Minibinder variants against a clostridial holin

Target, a holin from Clostridia (possibly a single domain of it): MSENVTGFFMLSPKQLTLLSTLLGLLLIDNLDIKQQNSLGNFIVNVGQAILVAAAQGEVLQSNNSGNDDYYHRQIKILKEQIWELEKKLNCTF

Starting binder, 90 residues: NDDDLSDAELEAKTEEAAEDVSALAAAADPNDPDEFPIIIIATILLGPYKQRDSLSKKSRRTLLYLLKVVKAMFEGGSSEEVTSDLEKAA

Co-folded model of the target and the binder:
């Protein structure tokens, strides 16, 4: 069964690495050193922003794992605390 | 041997590949996450393509085969085809 490359995300790690490296090499031919620095730093910053978003998404998704269980336990704990406080208020009237 | 393309052959093949990629990119849906990165890469290659007269022959060869890789990504070419084009681009 031959694997078809349909879209960017089906590239193998080697294919992706070669593509990105060769694209970079081609771009430097049209840029002087100052332009390479400016464009290179801009692209790095764009890539870093995307990676930060992905990393934070994973954090939030991990926190939401067992989402209903987590919220039900927190609500239960809070209800117990409210109940204890209400008991104290009723006793001290 | 593809390594021995004449300047005229390289130019003709590059123009053909660029026309194919341009048509595929124009038809592609930028809201489709599978096509969006390919559209970005195709757009980035437009600069070197328009300035290809200032590129060395080696860089023009790299441009040709990267255009073929972009075309294969749009059309669902085989992994072996993409690897071959990347090796020729290097």

The site on the target has three parts. An N-terminal stretch runs from Glu3 to Leu11 and includes Phe8 and Phe9. A helical face follows, with Gln15 and a run of leucines at 18, 19, 22, 23, 25, 26 and 27, and beyond it lies a polar loop with Asp29 and Asn30. The binder meets this surface with helices 2, 3 and 4 and the adjoining loops. All structures and binding outcomes here come from computation, and none from experiment. Each variant is built on, and compared with, the best design so far, called the reference. Substitutions are always in the binder.

Ile41Val + Leu45Tyr + Ser54Lys + Leu55Ile is predicted to weaken binding greatly. In the reference, Ile41 and Leu45 rest on target Phe8 and Leu23, Ser54 hydrogen-bonds to target Asn30, and Leu55 lies against target Asp29. The variant has no reliable bound structure. A shorter side chain at 41 and a bulkier one at 45 may spoil the hydrophobic fit, though the changes near the polar loop could matter as much.

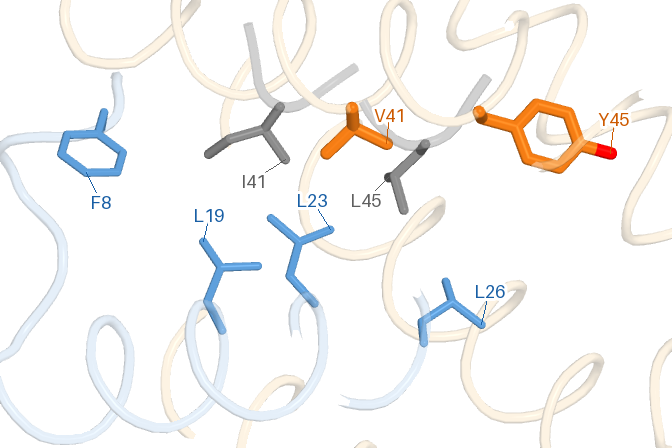
Leu45Tyr and Ile41Val on the reference pose, with old side chains gray, new ones orange, and target Phe8, Leu19, Leu23 and Leu26 blue. These views use one predicted model apiece and draw its polar contacts as dashes; only those that persist from model to model count as bonds in the text.

With Leu63Val + Ser78Lys, the modelled interaction gets much weaker, and the binder cannot be placed with confidence. Leu63 covers target Leu26, while Ser78 only grazes the target's N-terminal stretch. The likelier cause is valine, which is shorter than leucine and less at home in a helix, but it is not tested alone.

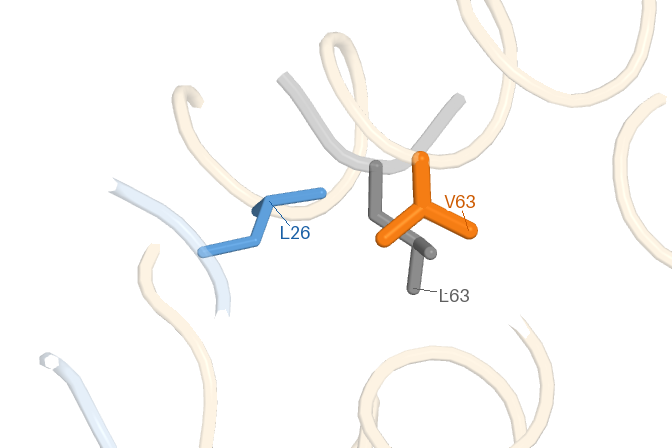
Leu63Val beside target Leu26.

Leu63Met + Ala72Val + Glu80Tyr + Leu86Ile is predicted to be strongly deleterious and yields no dependable complex. Ala72 and Glu80 have little or no target contact, whereas Leu63 meets target Leu26 and Leu86 sits among target Gln15, Leu18 and Leu19. Both leucine replacements remain hydrophobic, so side-chain shape may matter here.

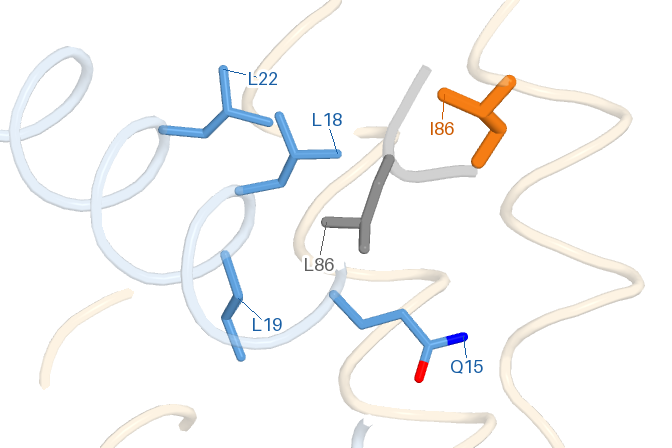
Leu86Ile on the reference pose, with target Gln15, Leu18, Leu19 and Leu22.

Ile38Tyr + Gly47Ser + Pro48Ser + Leu66Lys brings a large predicted loss of binding, with no trustworthy pose. In the reference, Ile38 touches target Gly7, Pro48 rests on target Leu26 and Leu27, and Leu66 lies against target Leu22 and Leu23. Placing a lysine charge among those leucines is a plausible cost, although any of the substitutions could contribute.

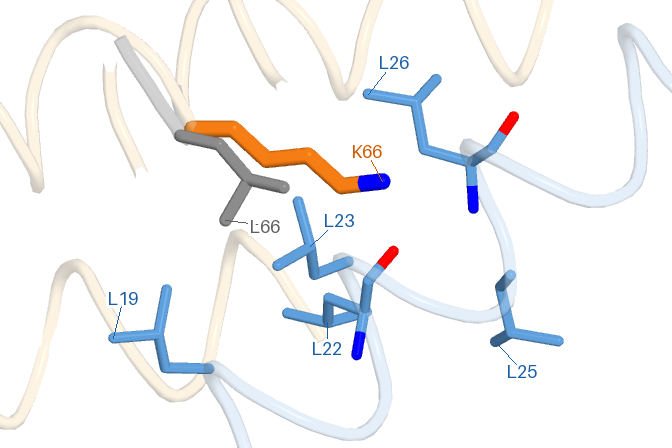
Leu66Lys on the reference pose, facing target Leu19, Leu22, Leu23 and Leu26.

Pro37Ala + Pro48Lys is predicted to strengthen binding, and the variant becomes the reference. Lys48 keeps the proline's contact with target Leu26, gives up Leu27, and adds a hydrogen bond to the Leu26 backbone. Lysine suits this boundary because its carbon chain can lie on a leucine while its amine reaches a carbonyl. Ala37 holds target Phe8 but lets go of Phe9, and nearby binder Asp34 now touches target Gly7 and hydrogen-bonds to the backbone of Phe8 and Phe9. Binder Leu66 and Ala90 lose their packing on target Leu23 and Leu22, respectively. Removing the prolines may also regularize helix 2, but the two substitutions cannot be credited separately.

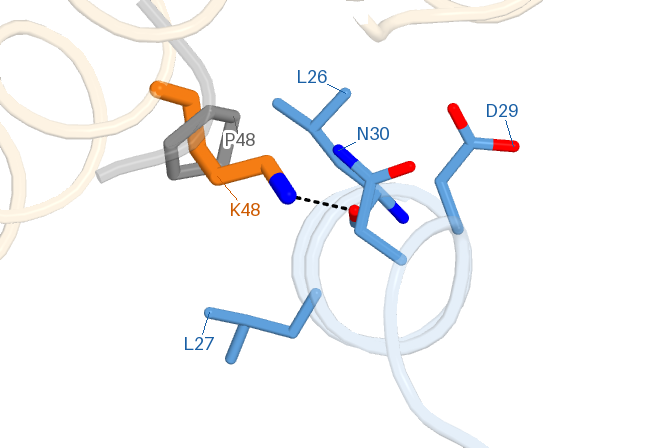
Pro48Lys with target Leu26, Leu27, Asp29 and Asn30.

For Gln51Glu + Ser56Gly + Val82Thr + Ala90Asn, predicted binding is far weaker and the bound arrangement is uncertain. Gln51 and the Ser56 backbone hydrogen-bond to target Asn30 and Asp29 in the reference, and Val82 nestles against target Thr6 and Gln15. Glutamate may be repelled by target Asp29, glycine may loosen the binder's loop, and threonine makes a packing position more polar.

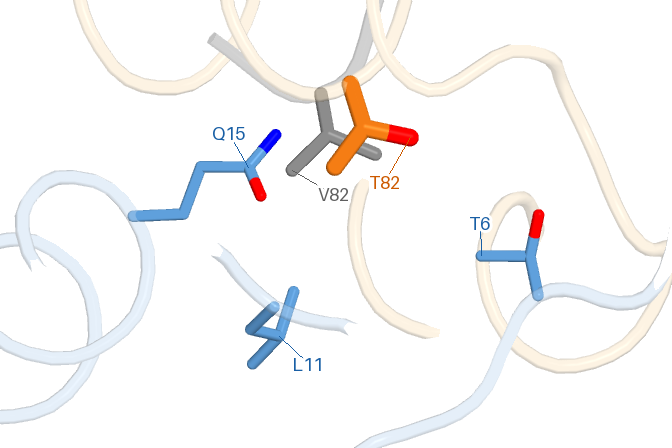
Val82Thr near target Thr6, Leu11 and Gln15.

Thr62Ile + Thr83Asp is predicted to be neutral. Ile62 settles onto target Leu22, which threonine only brushed, and Asp83 keeps the hydrogen bond to target Gln15 while lying closer against it. Binder Lys48, Ser54 and Leu66 also gain contacts. These additions bring no clear advantage, and the reference stays.

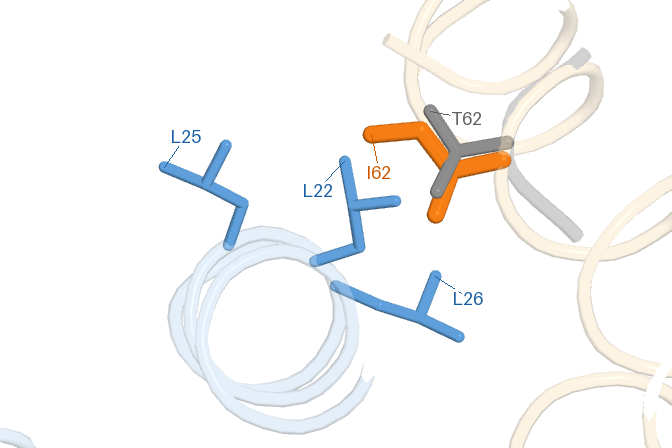
Thr62Ile with target Leu22, Leu25 and Leu26.

Asp34Met + Ser56Arg + Ala72Leu + Gly77Pro makes the modelled interaction much weaker, leaving no credible pose. Methionine cannot reproduce the aspartate side chain's hydrogen bonding at the backbone of target Phe8 and Phe9. Proline may also distort the turn where the Gly77 backbone bonds to target Thr6.

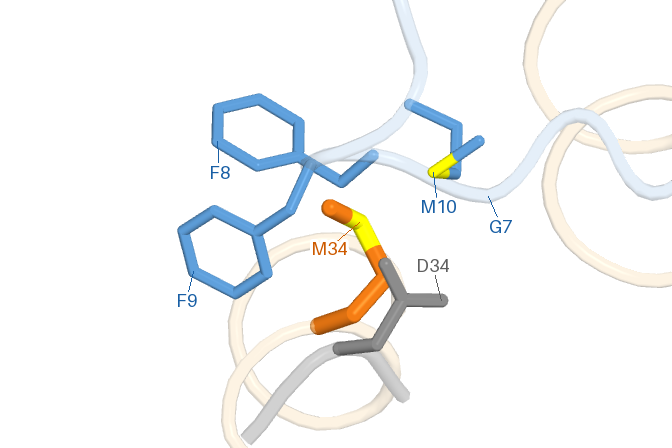
Asp34Met on the reference pose, with target Gly7, Phe8, Phe9 and Met10.

Ile44Val + Met73Asn + Leu86Ser + Glu87Gln is predicted to weaken binding severely, and no reliable complex forms in the model. In the reference, Ile44 covers target Leu23 and Leu27, Met73 covers target Leu11, and Leu86 reaches target Leu18 and Leu19. Making all three smaller or more polar probably strips away too much hydrophobic surface.

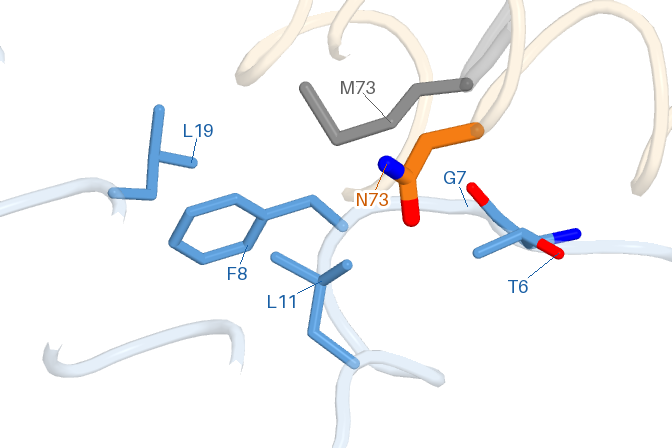
Met73Asn on the reference pose, near target Gly7, Phe8, Leu11 and Leu19.

Asn1Ser + Thr14Ile + Thr62Ile + Thr83Asp is predicted to be beneficial, and all four substitutions carry into the new reference. As before, Ile62 lies on target Leu22 and Asp83 bonds to target Gln15. Binder Ala37 regains target Phe9, while Lys48 regains target Leu27 and bonds to the Asp29 backbone. The substitutions at 62 and 83 were neutral as a pair, and neither Ser1 nor Ile14 steadily touches the target. The contacts therefore leave the gain largely unexplained, though an indirect effect through the binder's fold is possible.

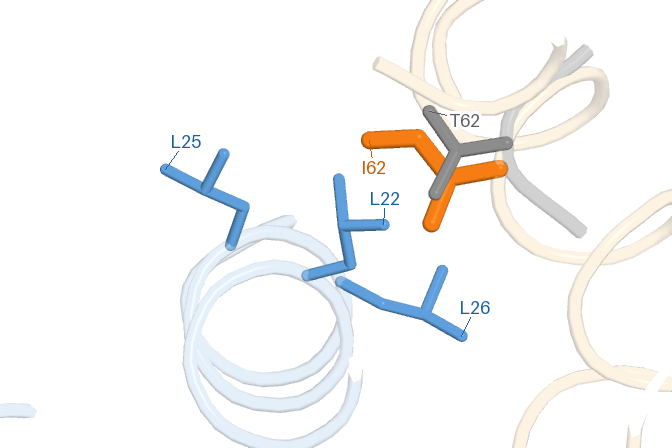
Thr62Ile alongside target Leu22, Leu25 and Leu26.

With Asp34Ser + Ile38Asp + Ser78Arg + Ala89His, the modelled interaction weakens sharply. Ser34 loses the aspartate's backbone hydrogen bonds and only skims target Phe9. Asp38 picks up a bond to the target Phe8 backbone, apparently without making up the loss. His89 leaves target Leu22, binder Ile44 comes off target Leu23 and Leu27, and Lys48 loses its bond to target Leu26, suggesting a wider shift in the fit.

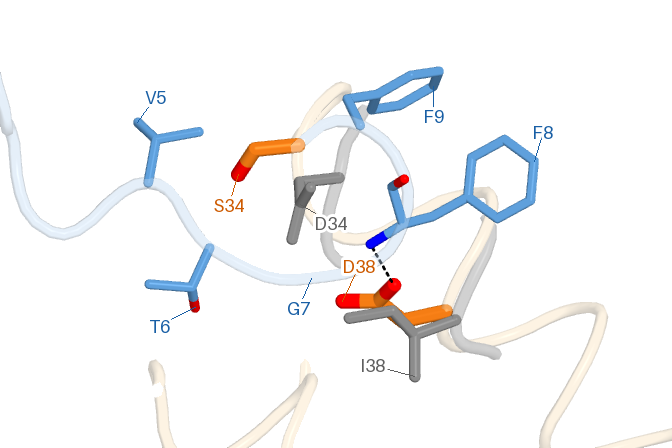
Asp34Ser and Ile38Asp beside target Val5 through Phe9.

Asp34Leu + Leu63Tyr + Gly77Thr + Ala89Glu is predicted to be highly deleterious, and the binder's placement becomes unreliable. Leucine removes the side-chain hydrogen-bond acceptor at 34, tyrosine may crowd target Leu26, threonine may strain the turn at 77, and glutamate puts a charge beside target Leu22. Their effects cannot be separated.

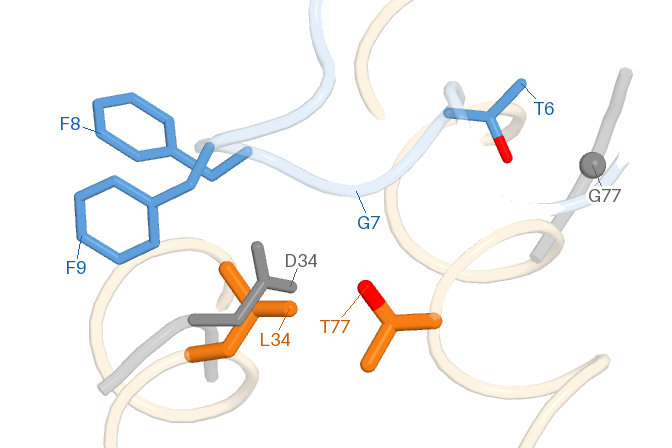
Asp34Leu and Gly77Thr with target Thr6, Gly7, Phe8 and Phe9.

Lys48Val + Asp53Pro + Leu55Asn + Ala90Val is predicted to weaken binding. Val48 still touches target Leu26 but loses Leu27 and the lysine's backbone hydrogen bonds. Asn55 no longer meets target Asp29, and binder Ser54 and Ser56 lose their backbone bonds to the same loop, perhaps because Pro53 reshapes this segment. New packing, including Val90 on target Leu22, does not appear to compensate.

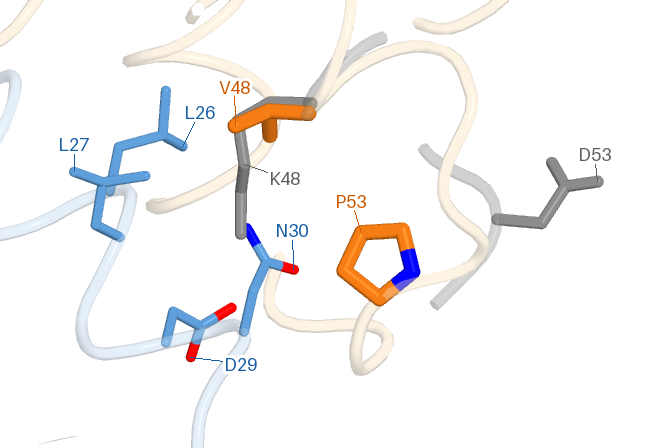
Lys48Val and Asp53Pro with target Leu26, Leu27, Asp29 and Asn30.

Ala25Glu + Met73Leu leaves predicted binding essentially unchanged, so the reference stays. Position 25 is away from the interface, and leucine, close to methionine in size and hydrophobicity, retains target Gly7 and Leu11. Binder Val82 loses target Thr6 at no evident cost.

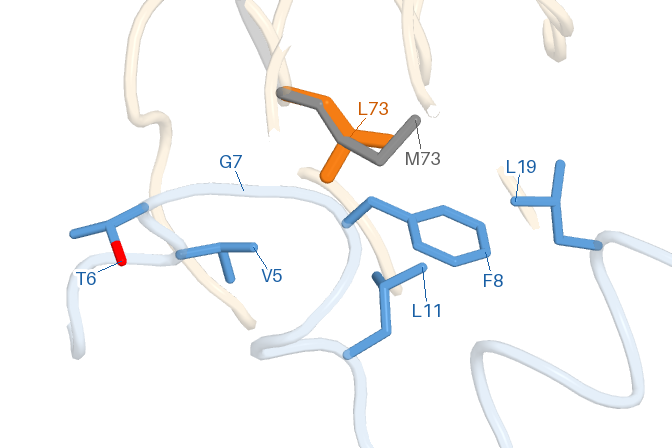
Met73Leu near target Gly7, Phe8, Leu11 and Leu19.

Ile38Thr + Met73Leu + Asp83Thr + Asp85Phe is predicted to be neutral and is not carried forward. Thr38, like isoleucine, only grazes target Phe8, Leu73 keeps its contacts, and Phe85 makes none that persist. Thr83 preserves the hydrogen bond to target Gln15, suggesting that this position does not require a charge.

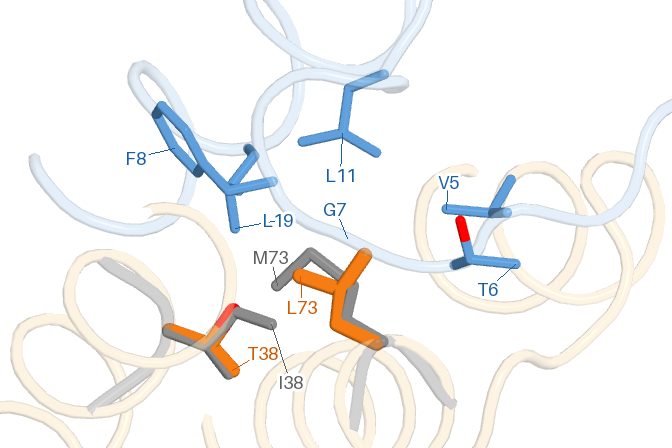
Met73Leu and Ile38Thr with target Gly7, Phe8, Leu11 and Leu19.

With Lys50Glu + Met73Leu, the modelled interaction is about as strong as that of the reference, which is retained. The charge reversal at 50 lies outside the interface. Leu73 holds target Leu11, though here it slips off Gly7.

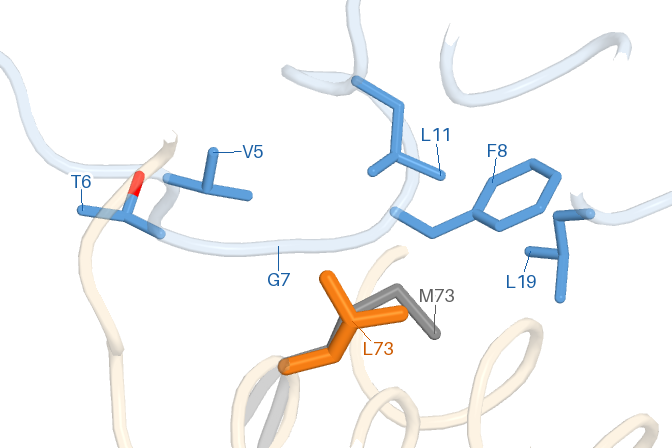
Met73Leu beside target Thr6, Gly7, Phe8 and Leu11.

Ile38Thr + Met73Leu makes no appreciable difference to predicted binding and is not kept. Leu73 again covers target Gly7 and Leu11, and Thr38 remains peripheral. Binder Pro33 gains target Phe9, while Val82 loses target Thr6. Across these backgrounds, leucine looks like an even trade for methionine.

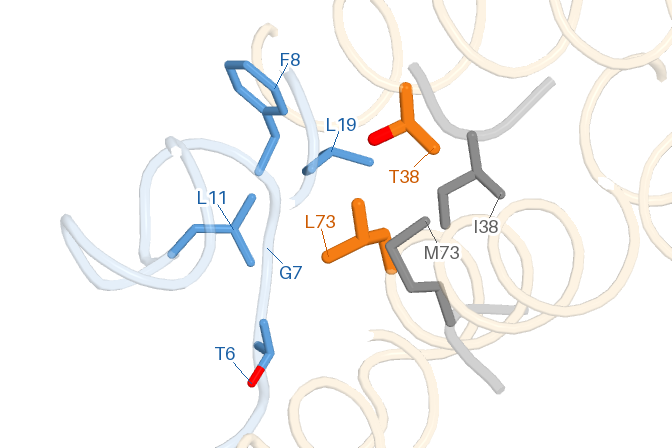
Met73Leu and Ile38Thr near target Thr6, Gly7, Phe8 and Leu11.

Ile41Met + Ile62Val + Leu63Val + Leu66Tyr is predicted to weaken binding drastically, with no well-defined pose. These positions contact target Phe8, Leu22, Leu23 and Leu26 in the reference. Shortening two helix 3 side chains while enlarging a third probably disrupts the flush fit against the target's leucines.

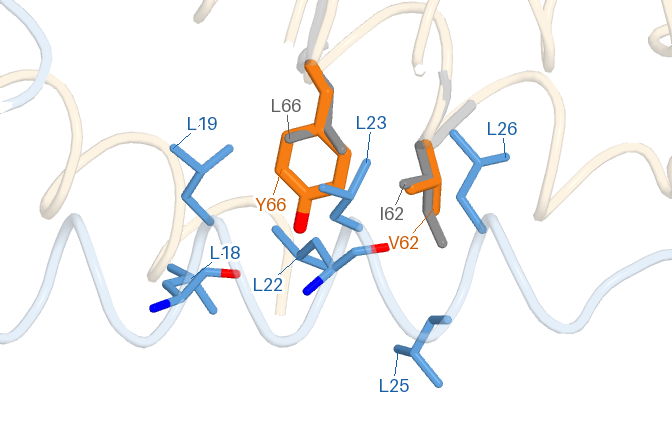
Leu66Tyr and Ile62Val on the reference pose, facing target Leu19, Leu22, Leu23 and Leu26.

For Lys48Ala + Leu55Phe + Ala72Val + Leu86Thr, the modelled interaction gets much weaker. Ala48 scarcely reaches target Leu26 and Leu27 and loses the lysine's hydrogen bonds, and Thr86 drops away from target Gln15, Leu18 and Leu19. Phe55 shifts onto target Leu26 and Asn30, while binder Gln51, Ser54 and Ser56 lose hydrogen bonds to the target's polar loop. The backbone bond from position 72 to target Thr6 also goes. The interface seems to loosen at both ends, despite extra packing in the middle.

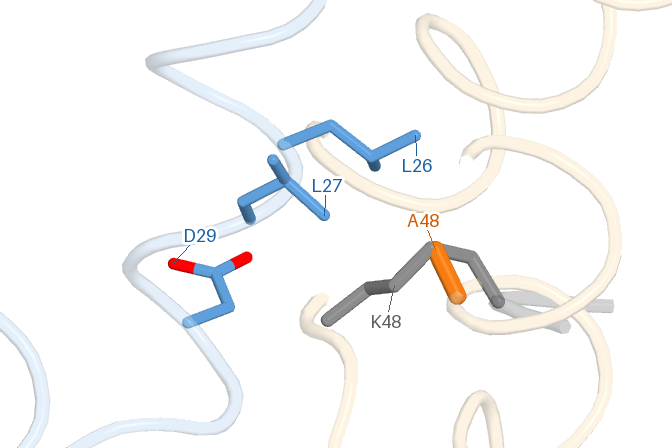
Lys48Ala with target Leu26, Leu27 and Asp29.

The best design overall carries Asn1Ser + Thr14Ile + Pro37Ala + Pro48Lys + Thr62Ile + Thr83Asp. It is predicted to bind far more strongly than the starting binder, with a confidently modelled interface.

Final binder: SDDDLSDAELEAKIEEAAEDVSALAAAADPNDPDEFAIIIIATILLGKYKQRDSLSKKSRRILLYLLKVVKAMFEGGSSEEVDSDLEKAA

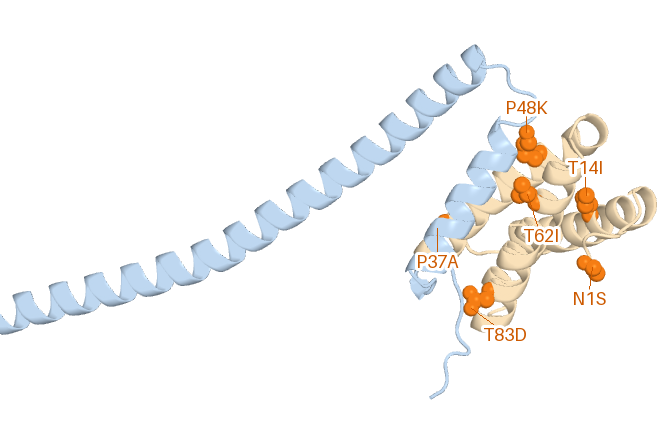
The final complex, with the target pale blue, the binder pale orange, and side chains that differ from the start as orange spheres.

The predictions favor a closely fitted aliphatic surface against the target's hydrophobic residues, with hydrogen bonds at its edges. Binder Ile41 meets target Phe8, and binder Ile44, Ile62, Leu63, Leu66, Leu86 and Ala89 cover the leucine face. Methionine or leucine serves at 73, against target Leu11. At the edges, the favored arrangement has Asp34 bonding to the backbone of target Phe8 and Phe9, alanine at 37, and Lys48 lying across target Leu26 and Leu27 while reaching the backbone. Binder Gln51, Ser54, Ser56 and Ser59 supply polar partners for target Asp29 and Asn30, and Gly77 bonds through its backbone to target Thr6. Target Gln15 is met by Ser79 and Val82, along with either aspartate or threonine at 83.

The predictions disfavor variants that replace Asp34, shorten Lys48, disturb the segment from 51 to 56 or the turn at 77, or change the size, branching or polarity of the leucines at 63, 66 and 86. Every variant combines several substitutions, so these preferences are inferred from groups of changes and are not established for any single residue.